Designing a Minibinder for the HMA Domain of Mercuric Reductase

A histidine sits midway along a target helix, with a pair of cysteines toward one end and a valine toward the other. This is our site on the HMA domain of mercuric reductase from Bacillus cereus, and the binder is a 90-residue minibinder. Every structure and binding outcome here is a computational prediction, not a measurement.

Target sequence: KKYRLNVEGMTCTGCEEHIAVALENAGAKGIEVDFRRGEALFELPYDVDIDIAKTAITDAQYQPG

Starting design: PHFHMMAAAAKAGGLSLEEYVEMLVREEAREVMRLAYAKLPGKPKETRQAVGKAISSIFHKAEEEALETEEPEEIIEEARKTSKEIVEAA

The binder's second helix lies along the target helix. Its Val25, Arg26, Ala29 and Arg30 cover target Thr13 and Glu17, while its Met33, Arg34 and Tyr37 gather around target Val21. From the third helix, binder Ser56 hydrogen bonds to the central histidine, target His18, and binder His60 rests against target Cys12. This design is our first lead, and each swap is made in the current lead and judged against it.

Q: How would S56Q change the binder's engagement with the target?

A: It weakens predicted engagement. Binder Ser56 hydrogen bonds to target His18, whereas the glutamine cannot be placed with confidence. The longer polar side chain may not fit here, though its uncertain position leaves the cause open. Serine stays.

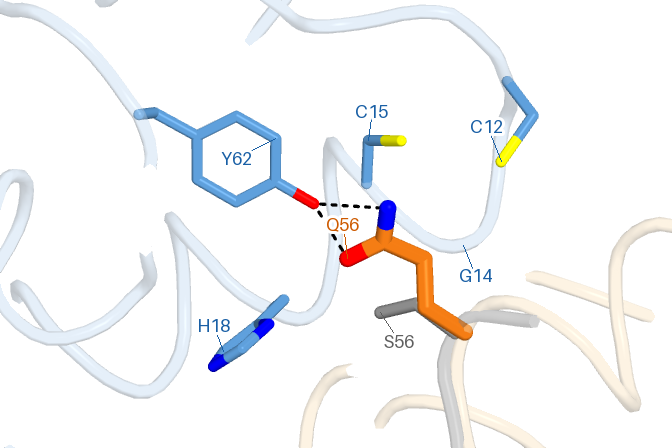
S56Q, with the old side chain in gray, the new one in orange, and target Cys12, Gly14, Cys15, His18 and Tyr62 in blue. Throughout, dashed lines are the polar contacts of just the one model drawn; a bond that most other predictions lack is treated as absent in the text.

Q: Would S56V strengthen how the binder grips the target?

A: Yes, predicted binding is far stronger. Valine gives up the hydrogen bond to target His18 and instead nestles against that ring and target Gly14. Glycine has no side chain, so it probably leaves a shallow hollow that suits a compact, branched, nonpolar group. This variant becomes the current lead.

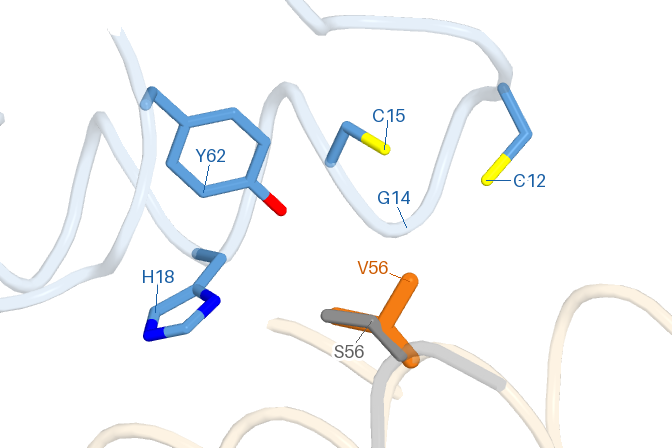
S56V beside target Cys12, Gly14, Cys15, His18 and Tyr62.

Q: Is binding to the target preserved in the H60M variant?

A: Yes, it is essentially preserved in the prediction. Methionine leans on target Cys12 as binder His60 does, suggesting that this contact needs no ring. The lead keeps histidine.

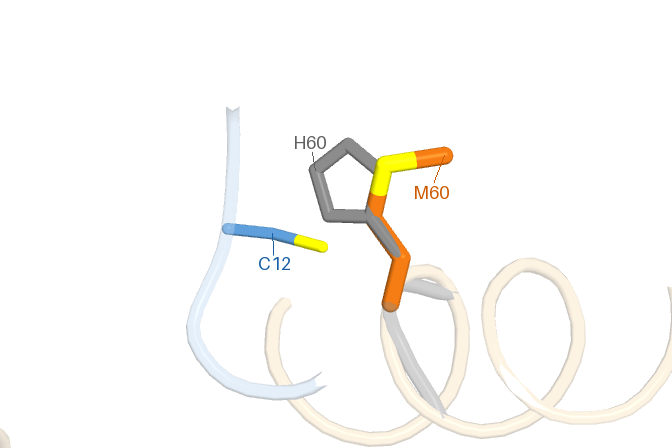
H60M beside target Cys12.

Q: Is binding lost with V56A?

A: Yes, predicted binding declines. Binder Val56 sits against target Gly14 and His18, but alanine only grazes them and their neighbors. Binder Lys53 gains contacts with target Tyr62 and the backbone of target Gln61, which apparently cannot make up for the underfilled hollow. Valine stays.

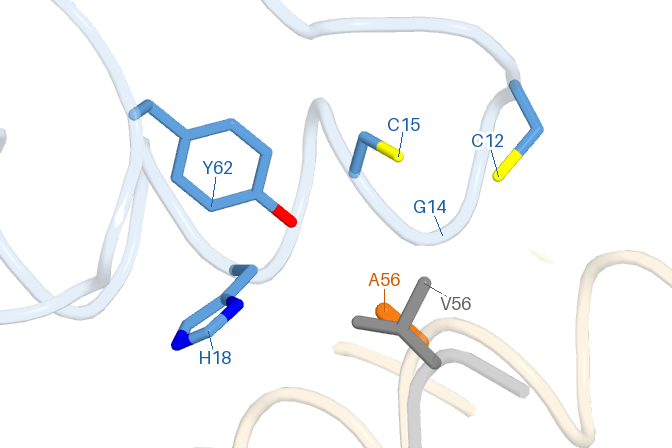
V56A beside target Cys12, Gly14, Cys15, His18 and Tyr62.

Q: What consequence does R30K have for binding to the target?

A: Essentially none is predicted. Binder Arg30 lies against target Glu17 and Val21 and forms a salt bridge with the glutamate. Lysine keeps only the packing with target Glu17, while binder Val56 picks up target Cys15. The bridge seems dispensable, but the swap is not adopted.

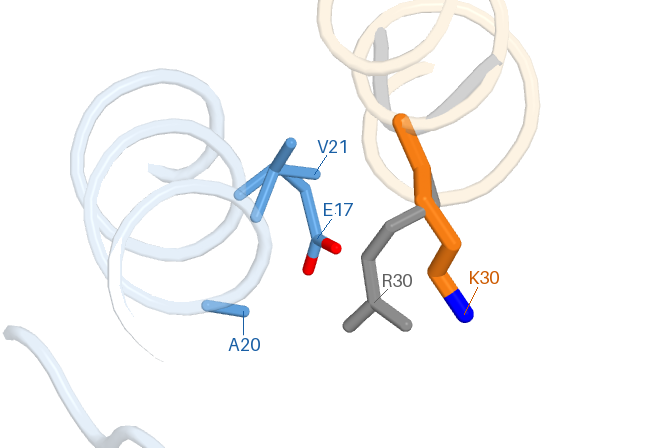
R30K beside target Glu17, Ala20 and Val21.

Q: Is the R30H variant a stronger or weaker binder than the current lead?

A: Neither; it is computed to be about on par. Histidine still touches target Glu17 and Val21, and replaces the salt bridge with hydrogen bonds to target Glu17 and Glu24, seemingly an even trade. Binder Glu22 also takes over from binder Val25 against target Thr13. Arginine stays.

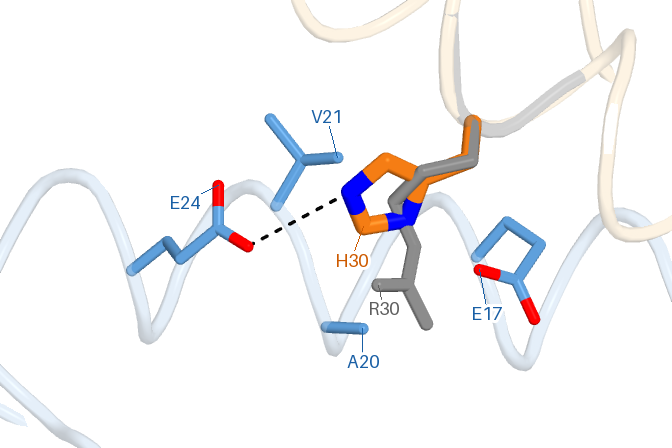
R30H beside target Glu17, Ala20, Val21 and Glu24.

Q: How would H60K change the binder's engagement with the target?

A: It leaves modelled engagement about the same. Lysine meets target Cys12, as histidine and methionine do, so the contact probably depends more on reach than on charge. The lead is unchanged.

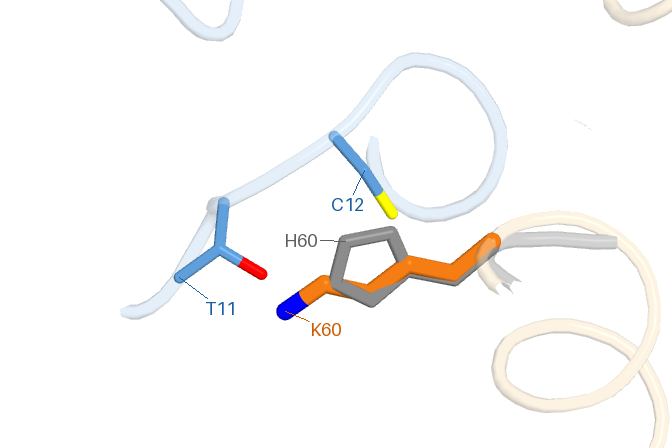
H60K beside target Thr11 and Cys12.

Q: Would K53Q strengthen the binder's grip?

A: No, predicted binding stays roughly where it is. Binder Lys53 lies along target Gln61, whereas glutamine hydrogen bonds to the backbone of target Ala60. One modest contact appears to replace another, and lysine stays.

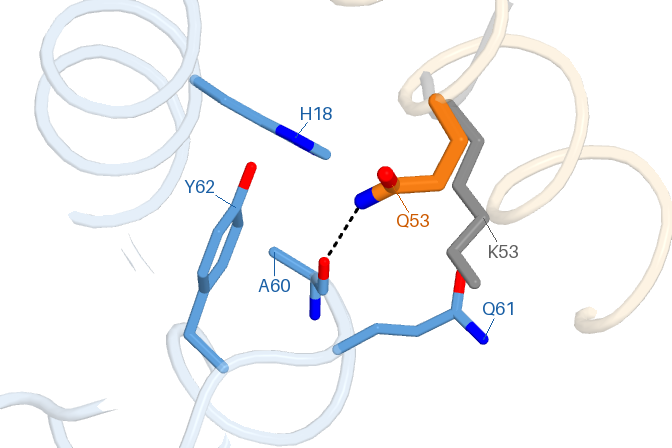
K53Q beside target His18, Ala60, Gln61 and Tyr62.

Q: Is binding preserved in the R34K variant?

A: Yes, it is expected to hold about level. Lysine keeps the contact binder Arg34 makes with target Val21 but drops its salt bridge to target Glu24. Binder Arg30 now pairs with that glutamate, which may cover the loss. The swap is not carried forward.

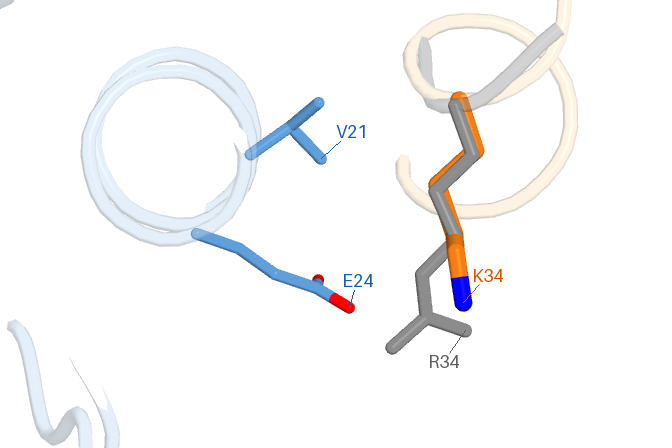
R34K beside target Val21 and Glu24.

Q: Is binding lost with M33L?

A: No, it is preserved in the prediction. Like binder Met33, leucine offers a nonpolar surface to target His18 and Val21, and it also reaches target Glu17. Binder Val56 gains target Cys15, while binder Arg30 and Lys53 lose their packing with target Glu17 and Gln61, respectively. These shifts seem to cancel, and methionine stays.

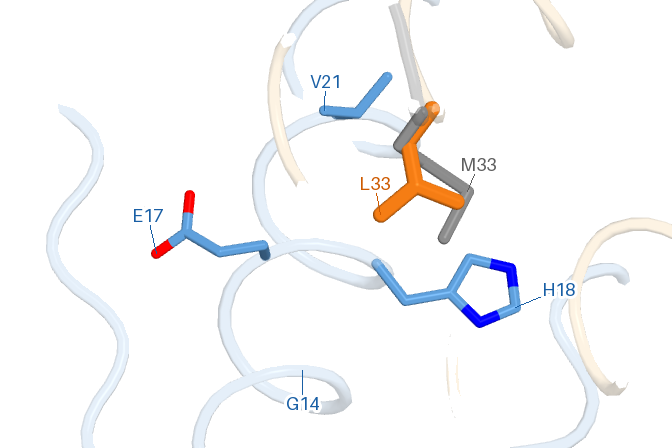
M33L beside target Gly14, Glu17, His18 and Val21.

Q: What consequence does M23A have for binding?

A: None to speak of is predicted. Binder position 23 lies on the second helix, but neither methionine nor alanine makes lasting contact with the target from there. The lead stands.

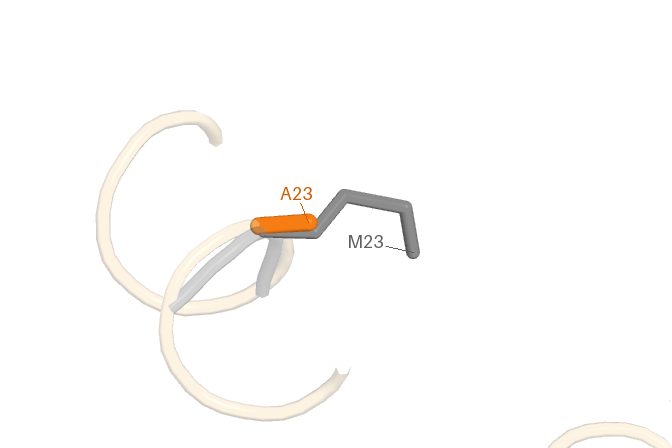
M23A, with no target residue near enough to be drawn.

Q: Is the V56P variant a stronger or weaker binder than the current lead?

A: Weaker, by prediction. Proline touches target Gly14 and Cys15 but loses valine's contact with target His18, which now hydrogen bonds to the backbone of binder Gly52. Binder Arg26 gains a salt bridge to target Glu17, while binder Lys45 loses its bridge to target Asp59. Proline lacks the backbone hydrogen that a helix relies on, so it may also distort the third helix. Valine stays.

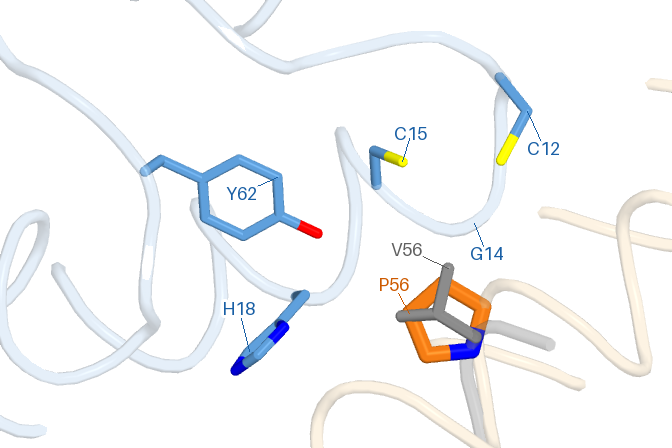
V56P beside target Cys12, Gly14, Cys15, His18 and Tyr62.

Q: How would Y37L change the binder's engagement with the target?

A: It greatly weakens predicted engagement. Binder Tyr37 spreads across target Val21, Ala22 and Asn25, whereas leucine reaches only the valine. Farther off, binder Glu22 replaces binder Val25 against target Thr13, but that also happens with R30H at no apparent cost. The likelier cause is the loss of tyrosine's long, flat surface, and the lead keeps it.

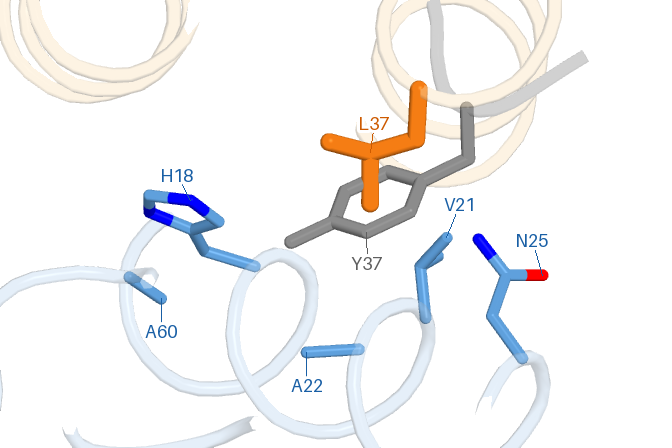
Y37L beside target His18, Val21, Ala22, Asn25 and Ala60.

Q: Would E22N strengthen how the binder grips the target?

A: No, computed binding stays about level. The salt bridge from binder Glu22 to target Arg36 gives way to a hydrogen bond from asparagine to target Thr13. Binder Arg26 no longer sits by the like charge of target Arg36 and pairs with target Glu17, and binder Val56 gains target Cys15. These changes may offset the lost bridge. Glutamate stays.

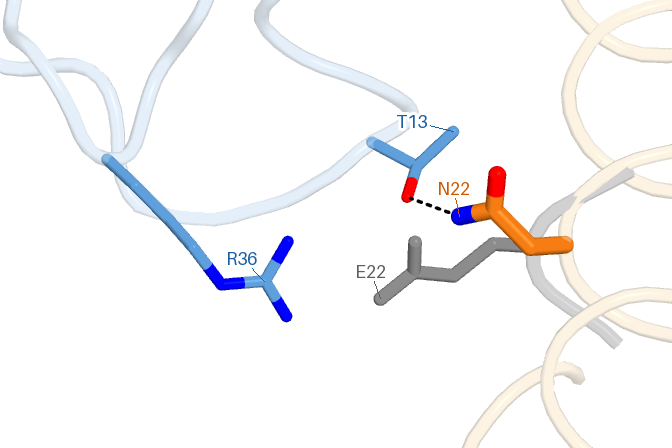
E22N beside target Thr13 and Arg36.

Q: Is binding to the target preserved in the G52W variant?

A: It is preserved and improved, according to the prediction. Binder Gly52, on the third helix, only brushes target His18, while tryptophan presses against both His18 and Ala60 of the target, probably filling vacant space between them. Binder Tyr37 also gains a hydrogen bond to target His18, and binder Arg26 a salt bridge to target Glu17, though binder Lys53 lets go of target Gln61. This variant, which retains S56V, becomes the current lead.

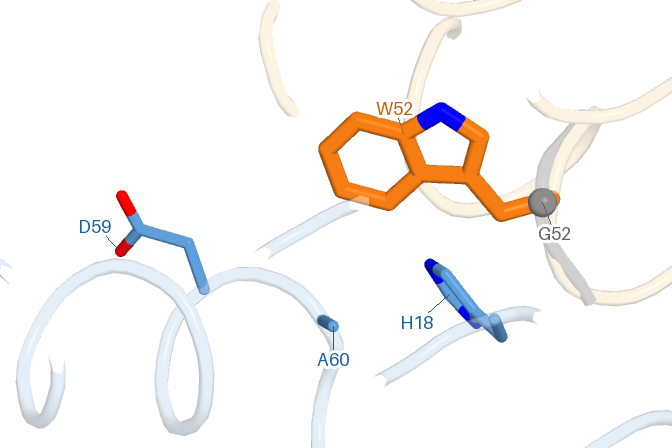
G52W beside target His18, Asp59 and Ala60.

Q: Is binding lost with E28G?

A: No, modelled binding is preserved. Neither binder Glu28 nor the glycine engages the target consistently. Glycine can loosen a helix, but no such cost shows in this outcome. The swap is not adopted.

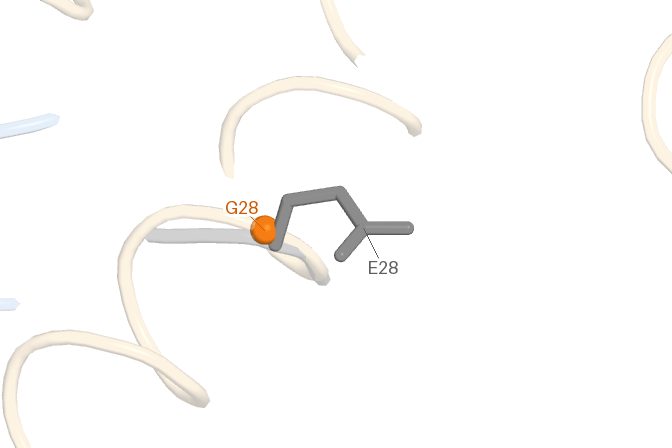
E28G, with no target residue near enough to be drawn.

The best design overall is S56V+G52W. It is predicted to bind far better than the starting design, and its interface is modelled with confidence.

Final design: PHFHMMAAAAKAGGLSLEEYVEMLVREEAREVMRLAYAKLPGKPKETRQAVWKAIVSIFHKAEEEALETEEPEEIIEEARKTSKEIVEAA

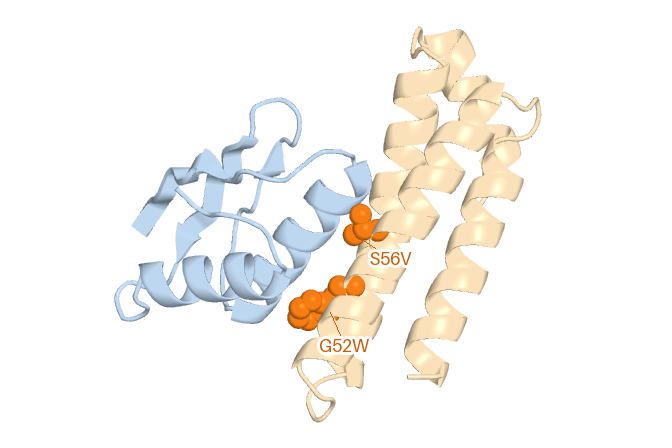
The final complex, with the target in pale blue, the binder in pale orange, and the side chains from S56V+G52W as orange spheres.

What, then, does this target want? The predictions favor close packing around target His18 and along its helix. At binder position 56 they favor a compact, branched, nonpolar side chain, with valine fitting against target Gly14, Cys15 and His18. At binder position 52 they favor a large ring spanning target His18 and Ala60. At binder position 37 they favor tyrosine, which covers target Val21, Ala22 and Asn25 while hydrogen bonding to the histidine. Nearby, binder position 33 accepts either methionine or leucine.

The surrounding contacts look more forgiving. Binder Arg26, Arg30, Arg34 and Lys45 face acidic target residues, and binder Glu22 faces target Arg36, yet the single swaps tried at binder positions 22, 30, 34, 53 and 60 leave predicted binding about level. What the predictions advise against is serine, glutamine, alanine or proline at binder position 56, a bare glycine at 52, and trading the tyrosine at 37 for the shorter leucine.